A minibinder against the chemotaxis protein CheW

The target was the purine-binding chemotaxis protein CheW from Bacillaceae, an adaptor that links chemoreceptors to their kinase. Its site lay mostly on beta strands, with a hydrophobic patch bordered by charged side chains, several of them arginines. All structures and binding outcomes described here were computed predictions, not measurements.

Target sequence: MEQNIKCVVIKLHNEQFGIDIHQVRSIERLQSITVIPQTPSYVKGIVNLRGNVIPVIDLCQRLSMESSSYTDQTRLVVVTVKEIDVGLIVDAANEVMDISREQIQPTPTITQDKKINFLYGIAKLENQILILLDVEKLLSNDDVIHLEQLKELKENLGEGDEL

Starting binder, 85 residues: GIIERVGKFLVQIDIDKGKADFHPLNIEENEEYKKAQKEIEKEIREKIKEIKKENLSDDEKYDKIMDFAEKKMKENPVLKKFYNQ

A model of the two together, with the target as the first chain:
Amino acid sequence: MEQNIKCVVIKLHNEQFGIDIHQVRSIERLQSITVIPQTPSYVKGIVNLRGNVIPVIDLCQRLSMESSSYTDQTRLVVVTVKEIDVGLIVDAANEVMDISREQIQPTPTITQDKKINFLYGIAKLENQILILLDVEKLLSNDDVIHLEQLKELKENLGEGDEL
Amino acid sequence: GIIERVGKFLVQIDIDKGKADFHPLNIEENEEYKKAQKEIEKEIREKIKEIKKENLSDDEKYDKIMDFAEKKMKENPVLKKFYNQ
């Protein structure tokens, strides 16, 4: 009864993923991205959300999926990862679902030993499978440090050319 | 349907299903807040019934519903303190 997980359901291509709503700070329409050169390809740059500079990653590219074109359905899902806010670009985000613990199965043993460590589990629903992402595993500690440095650099440039 | 942030909530609206749900974002819950939330959700569901009858595009209908939801949150003495832009 108390073991339900409330998930924001996102879409990447034709697949649906869930993100625990407690990790979500907001869902925004995609805004103009300030591109920062010399970053990994999945790091698209930064956006300014109501005065807050947020680094942005393309979630398809982070998960080694084929890139998507951005559309009017594209959303920026802002999550907190290791105490920083990061925007995840997703193809759509239109639903919140309650998932019971009984519906959640662990990832297969082979994936737990290997490179697919972004998953929290797999939810079997009546009509679909929902892949549950662990957003804390999307970024390493080094990634977080680098993204924070990019955020700080752009904020300083916006306030004056101190670098 | 759509889901958008309004204050410290994600507001989920589905006009075809008549759905209106608020999902709190990192808020300490209590019974007063939950009661106010349910009251506003009910008002929004009634507004959905009215808007379905209007000769408007889907985008225009969702915009009106979201504006109504934000207005109700701002007017509610319990929920307005969670409105954050």
């Amino acid at each position: 009864m108390e073991q339900n997980i409330k998930c924001v359901v996102i879409k990447l291509h034709n697949e649906q993923f869930g993100i625990d709503i407690h990790q979500v700070r907001s869902i925004e329409r995609l805004q103009s991205i300030t591109v920062i050169p010399q970053t990994p390809s999945y790091v698209k740059g930064i956006v300014n959300l109501r005065g807050n500079v947020i680094p942005v990653i393309d979630l398809c590219q982070r998960l080694s999926m084929e890139s998507s074109s951005y559309t009017d359905q594209t959303r920026l899902v802002v999550v907190t990862v290791k105490e920083i806010d990061v925007g995840l670009i997703v193809d759509a985000a239109n639903e919140v679902m309650d998932i019971s613990r009984e519906q959640i199965q662990p990832t297969p043993t082979i994936t737990q030993d290997k490179k697919i460590n972004f998953l929290y589990g797999i939810a079997k629903l009546e009509n679909q499978i929902l892949i549950l992402l662990d957003v804390e595993k999307l970024l390493s500690n080094d990634d977080v440090i680098h993204l924070e440095q990019l955020k700080e650099l752009k904020e300083n440039l916006g306030e004056g050319d101190e670098l | 349907g759509i889901i958008e942030r309004v204050g410290k909530f994600l507001v989920q609206i589905d006009i075809d299903k008549g759905k209106a749900d608020f999902h709190p974002l990192n808020i300490e819950e209590n019974e007063e807040y939950k009661k106010a939330q349910k009251e506003i959700e009910k008002e929004i569901r009634e507004k959905i019934k009215e808007i379905k009858k209007e000769n408007l595009s889907d985008d225009e209908k969702y915009d009106k519903i979201m504006d109504f939801a934000e207005k109700k949150m701002k007017e509610n003495p319990v929920l307005k303190k969670f409105y954050n832009q």

At the start, I3 on the binder's first strand rested against target I27 and N94. Binder E4 formed a salt bridge with target R29, while binder R5 lay against target S26, near the like charge of R50. L10 on the second strand covered target I21, S26 and I27, and H23 on the third met target I21 and V96. Each trial modified the best design so far, called the reference, and was compared with it.

Trial 1 made N26P in a binder loop, and the predicted call was worse. The asparagine had only brushed target H22, V24 and R25, yet the variant could not be placed confidently on the target. Proline may have restricted the loop unfavorably.

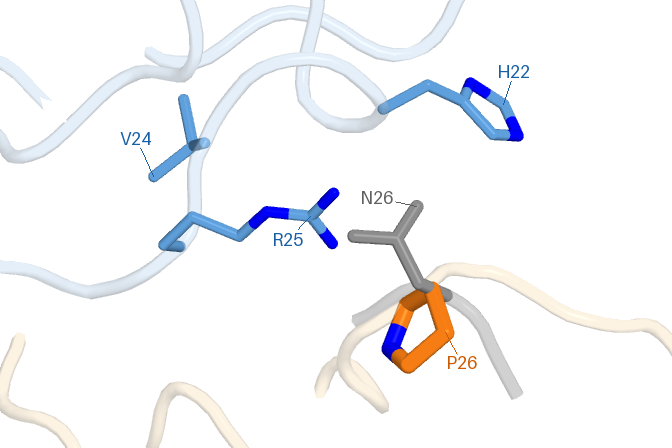
N26P beside target H22, V24 and R25, with the old side chain gray, the new one orange and target residues blue. Dashes in these pictures mark polar contacts in a single prediction; the text goes by what most predictions agree on, which may be fewer bonds.

For I3H/L25M, in trial 2, predicted affinity was lower than that of the reference. Binder I3 had lain against target I27 and N94, and loop residue L25 had grazed target I21, V24 and R25. No reliable pose emerged, and the two effects could not be separated.

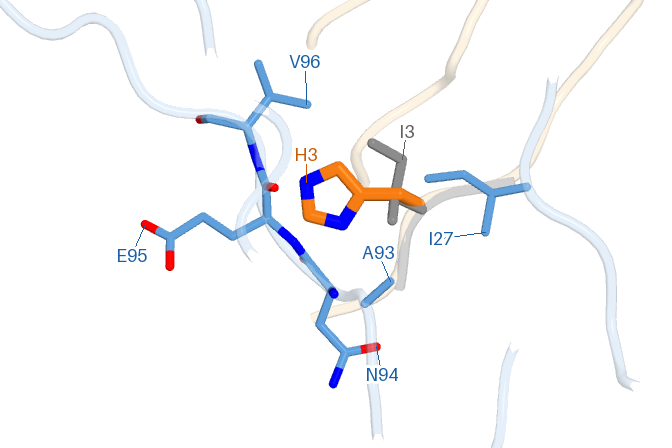
I3H laid onto the earlier pose, near target I27, A93, N94 and V96.

With H23K, in trial 3, the reference was expected to remain the better binder. The histidine had rested on target I21 and V96, whereas the variant's placement was uncertain. A charged side chain was probably a poor substitute for a ring on those hydrocarbon groups.

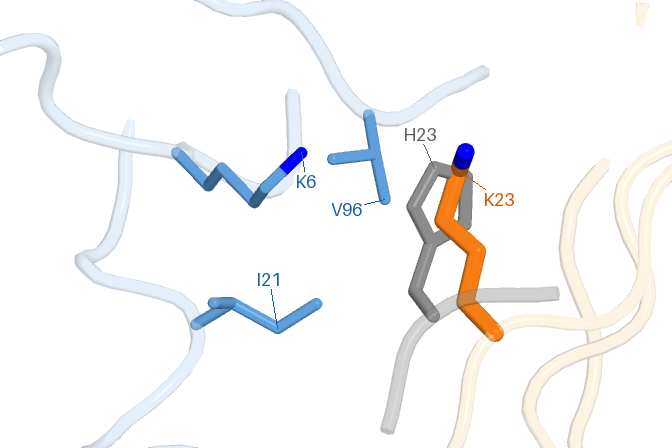
H23K near target K6, I21 and V96.

Trial 4 made L25I, and the computed call was worse. Moving the side-chain branch closer to the backbone left no dependable pose. The leucine's faint contacts with target I21, V24 and R25 did not explain this sensitivity.

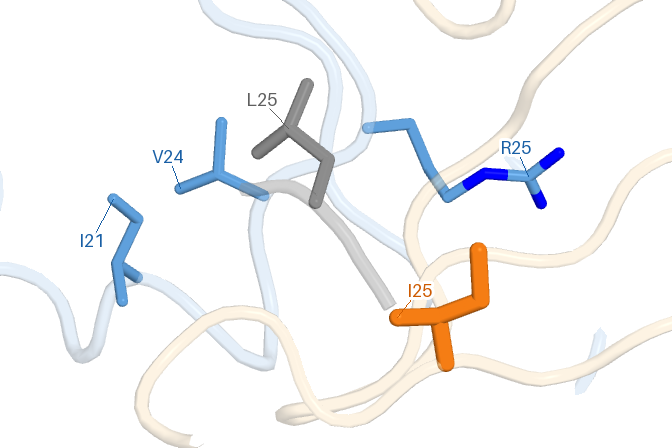
L25I laid onto the earlier pose, near target I21, V24 and R25.

For I2V/D59S, in trial 5, predicted affinity was higher, and the variant became the reference. Binder I2 had skimmed target N94, and valine lightly touched R75 and A93 too. On the binder's second helix, S59 made a hydrogen bond to target D72, where aspartate had held no steady contact. Removing a negative charge near D72 plausibly helped, though neither change was tested alone. Binder I3 also gained contact with target A93, and binder E4 settled against target R29 and paired with R75. Binder L10 and H23 lost their packing against target S26 and I21, respectively.

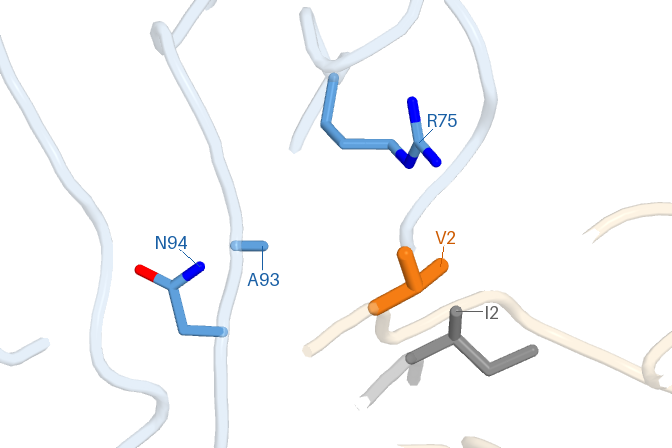
I2V near target R75, A93 and N94.

With N26H/Y33D, in trial 6, the reference was predicted to be outperformed, and both changes were kept. Binder N26 had merely grazed target R25, but histidine lay against target H22 and hydrogen-bonded to the backbone of V24. Position 33, on the binder's first helix, had no lasting target contact in either form. The histidine was thus the likelier contributor, although this trial did not isolate it.

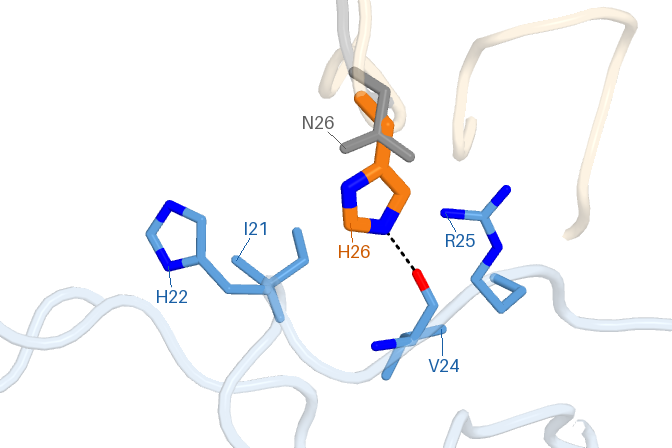
N26H near target I21, H22, V24 and R25.

Trial 7 made H23D/L25A, and the predicted call was worse. Binder position 23 traded its packing on target I21 and V96 for a salt bridge with K6. Alanine only brushed target H22, where leucine had skimmed V24, R25 and S26, and binder L10 regained target S26. The new ion pair apparently failed to make up for the two larger side chains.

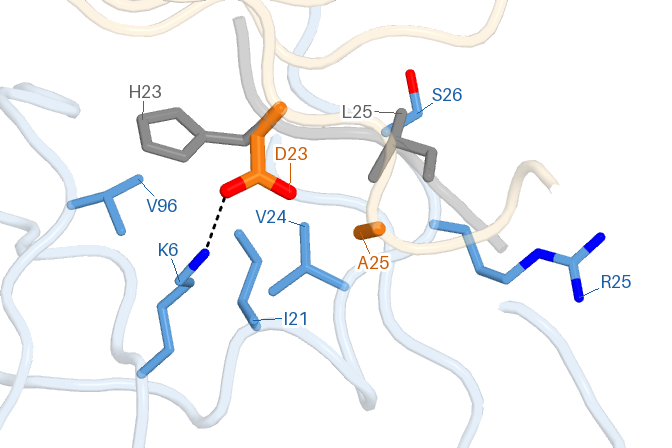
H23D/L25A near target K6, I21, V24, R25 and V96.

For V2R/L25F, in trial 8, modelled affinity was far lower. Binder V2 had shared a backbone hydrogen bond with target N94, while arginine brought positive charge close to target R29 and R75. The bond from binder G1 to target N94 disappeared, as did the bridge from binder E4 to target R75. Repulsion was a likely cause, though the phenylalanine, now pressed against target R25, may have contributed.

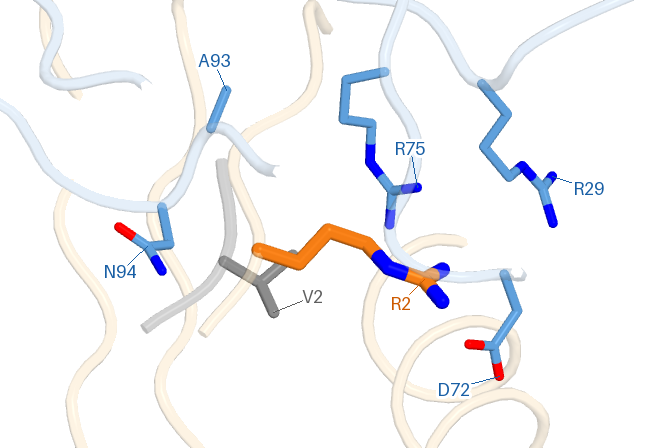
V2R near target R29, D72, R75 and N94.

With G1N/Q85E at the binder's two ends, in trial 9, the reference was expected to stay the better binder. Asparagine leaned on target N94 in place of glycine's backbone hydrogen bond, and glutamate gave up glutamine's slight contact with target R50. Binder L25 gained packing on target I21, but binder I3 lost its backbone bond to target A93, suggesting disturbed strand pairing.

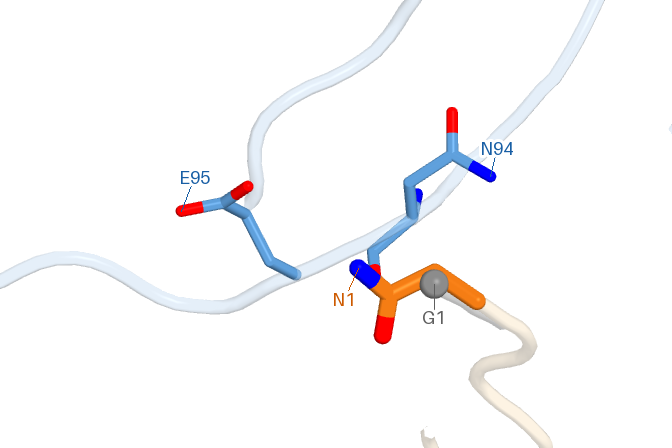
G1N near target N94 and E95.

Trial 10 made L25M/H26F, and the computed call was worse. Methionine kept leucine's light contacts, and binder L10 picked up target S26. Phenylalanine lay against target V24 and R25 instead of H22, and its ring could not supply histidine's hydrogen bond to V24. That loss was a reasonable explanation, though the methionine could not be excluded.

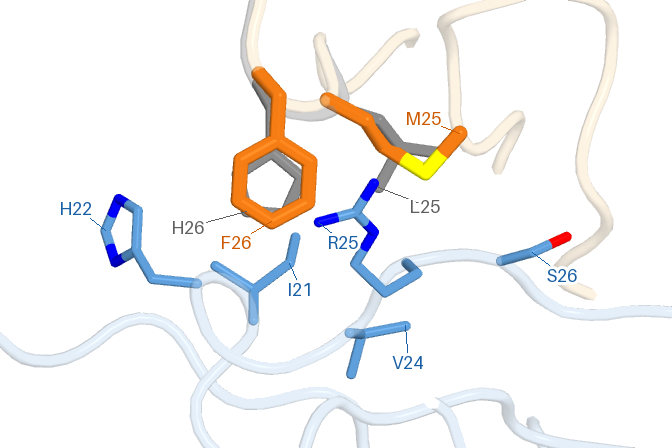
L25M/H26F near target H22, V24, R25 and S26.

For G1T, in trial 11, predicted affinity was lower. Threonine scarcely reached target A93 and N94 and lacked glycine's bond to N94. Hydrogen bonds from binder I3 to target A93 and binder S59 to target D72 also vanished, although binder L25 gained target I21. As with asparagine, a side chain here seemed to unsettle the first strand.

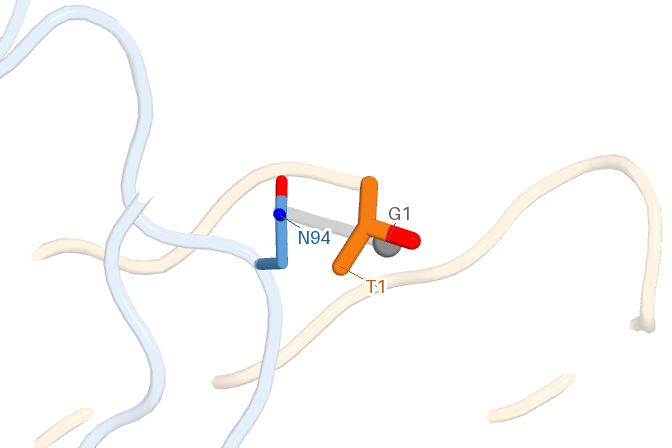
G1T near target N94.

With I3V, in trial 12, the reference was predicted to be surpassed, and the variant replaced it. Valine retained the packing on target I27 and A93 and the backbone bond to A93, while meeting E95 and V96 in place of N94. Binder Q12 also came to rest on target V96. The shorter side chain may have let the binder's sheet sit more snugly.

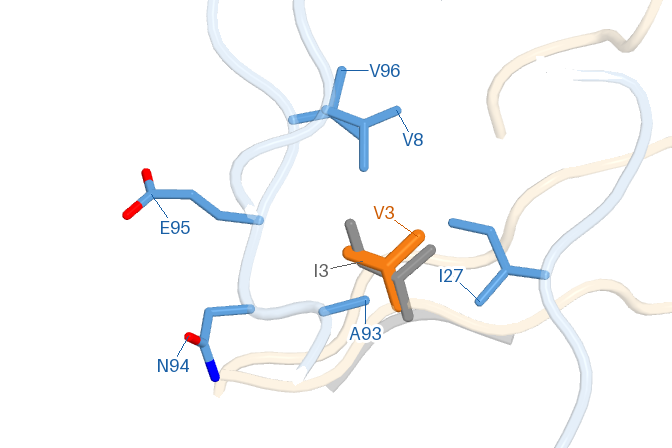
I3V among target V8, I27, A93, E95 and V96.

Trial 13 made F9Y on the binder's second strand, and the predicted call was no real difference. Neither ring held a steady target contact, so the added hydroxyl presumably had little to offer. F9 was retained.

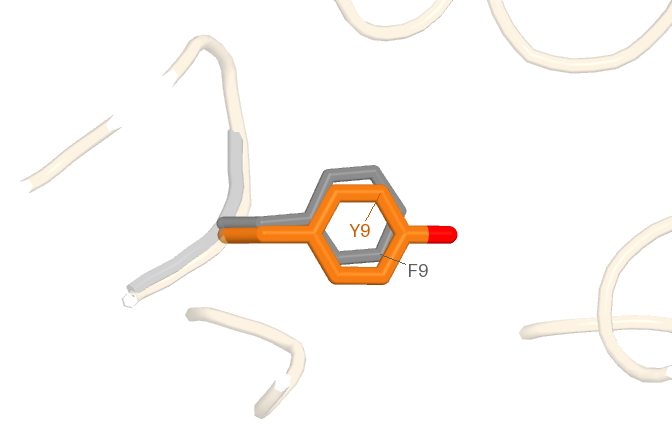
F9Y, with no target residue close enough to be drawn.

For L10H, in trial 14, computed affinity was far lower. Leucine had spanned target I21 and I27, whereas histidine left I21 and lay against V24, S26 and I27. Binder H26 also lost its bond to the target V24 backbone. A flat, polar ring probably fitted this hydrophobic patch poorly and disturbed the neighboring contact.

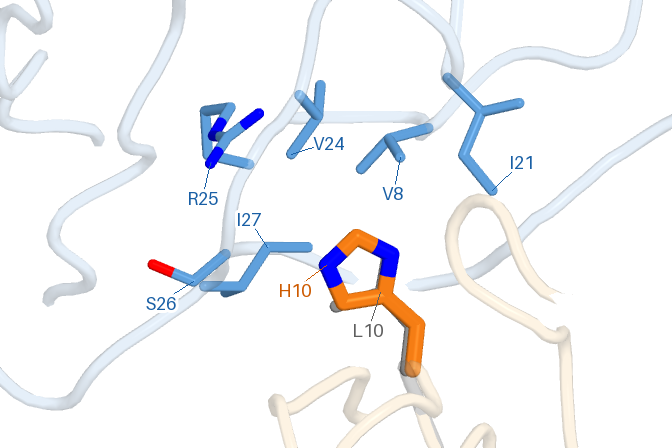
L10H among target I21, V24, S26 and I27.

With V3Y/L10S, in trial 15, the reference was expected to be much the better binder. Both original side chains had rested on target I27 and its surroundings, and without them no trustworthy pose was found. Tyrosine may have been too bulky, serine too small and polar, or both.

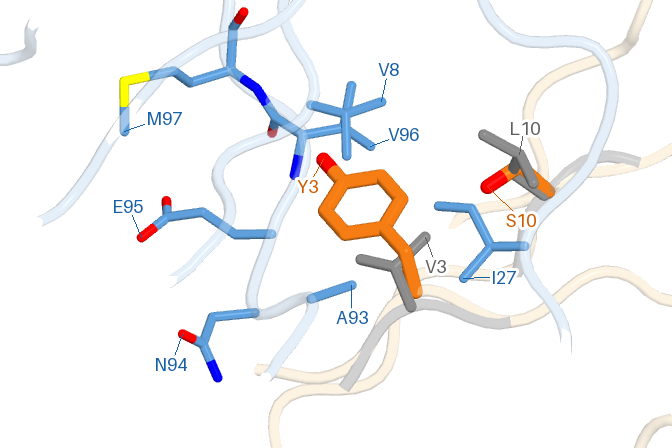
V3Y/L10S laid onto the earlier pose, near target V8, I27, A93 and V96.

Trial 16 made I44V on the binder's first helix, and the modelled call was essentially no difference. Neither side chain consistently engaged the target, and the change was not kept.

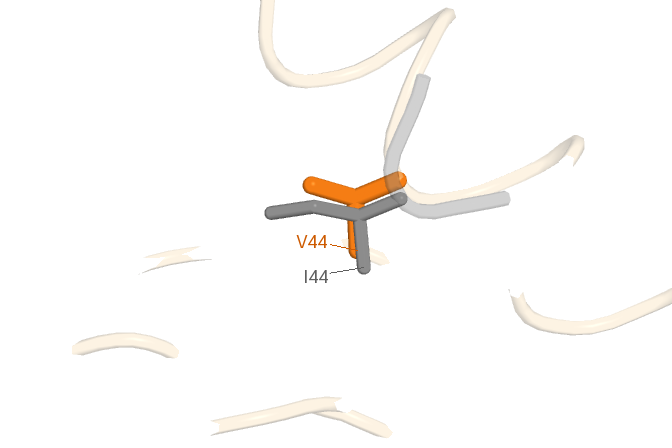
I44V, with no target residue near enough to be shown.

For H26P, in trial 17, predicted affinity was lower. Histidine had lain against target H22 and R25 and bonded to the V24 backbone, while proline kept no stable contact. Binder L25 settled onto target R25, evidently without compensating. This single change supported a role for the histidine, though proline's rigidity may also have mattered.

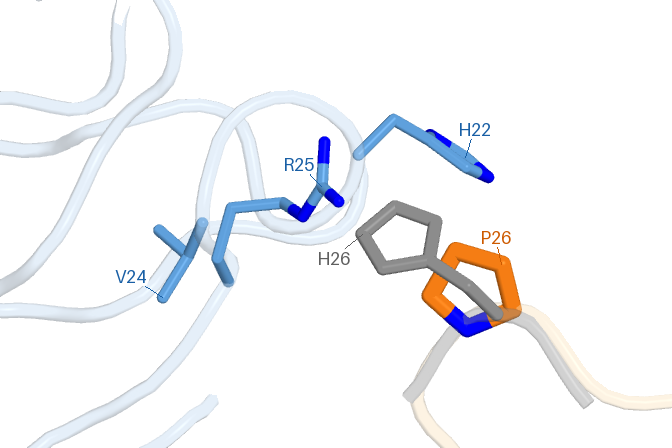
H26P near target H22, V24 and R25.

With K72Q/L79M, in trial 18, the reference was predicted to be roughly matched, and it stayed in place. These positions, on the binder's second helix and in a later loop, had no persistent target contact before or after.

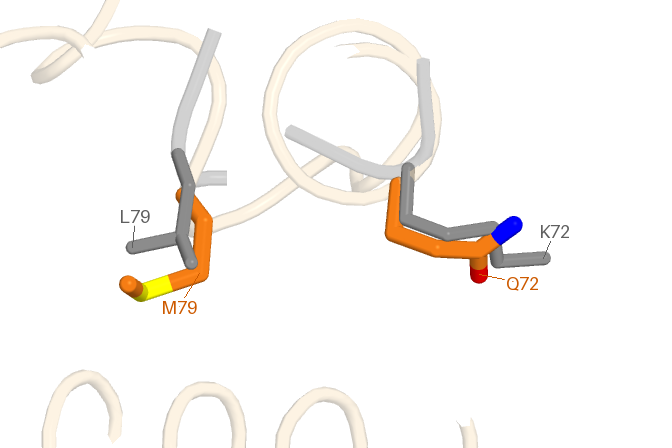
K72Q/L79M, with no target residue close enough to appear.

The best design was that of trial 12, carrying I2V/I3V/N26H/Y33D/D59S. It was predicted to bind far better than the start, with a confidently modelled interface.

Final sequence: GVVERVGKFLVQIDIDKGKADFHPLHIEENEEDKKAQKEIEKEIREKIKEIKKENLSDSEKYDKIMDFAEKKMKENPVLKKFYNQ

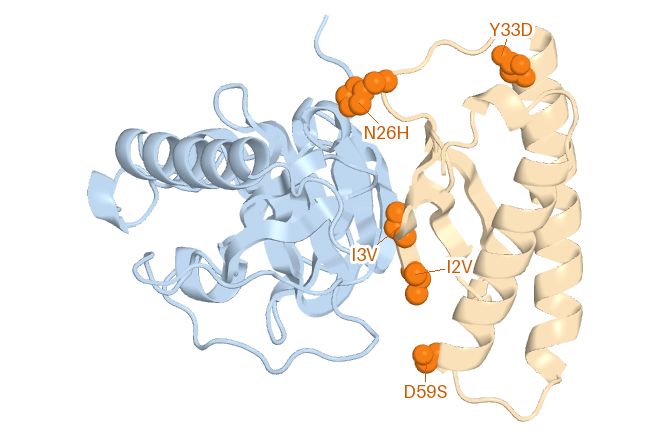
The final complex, with the target pale blue, the binder pale orange and side chains that differ from the start as orange spheres.

The predictions favored a binder whose first residues paired with the target through their backbone: G1 and V2 with target N94, V3 with A93, and R5 with I27. They preferred glycine at binder position 1, a compact valine at 3, and leucine at 10 across target I21 and I27. Binder Q12 and H23 covered target V96, while histidine at 26 combined ring packing with a hydrogen bond to target V24. Around these contacts, charges were mostly complementary: binder E4 paired with target R29 and R75, binder D63 with R29, and binder R5 with E28, though it remained near R50. A neutral serine at binder position 59 met target D72.

The predictions disfavored asparagine or threonine at binder position 1, a polar residue at 10, charge at 23 and proline at 26, and every variant replacing L25 fared worse. On the less certain evidence of paired changes, they also argued against positive charge at 2, large rings at 3 and a ring unable to hydrogen-bond at 26. Conservative changes away from the interface left predicted binding about the same.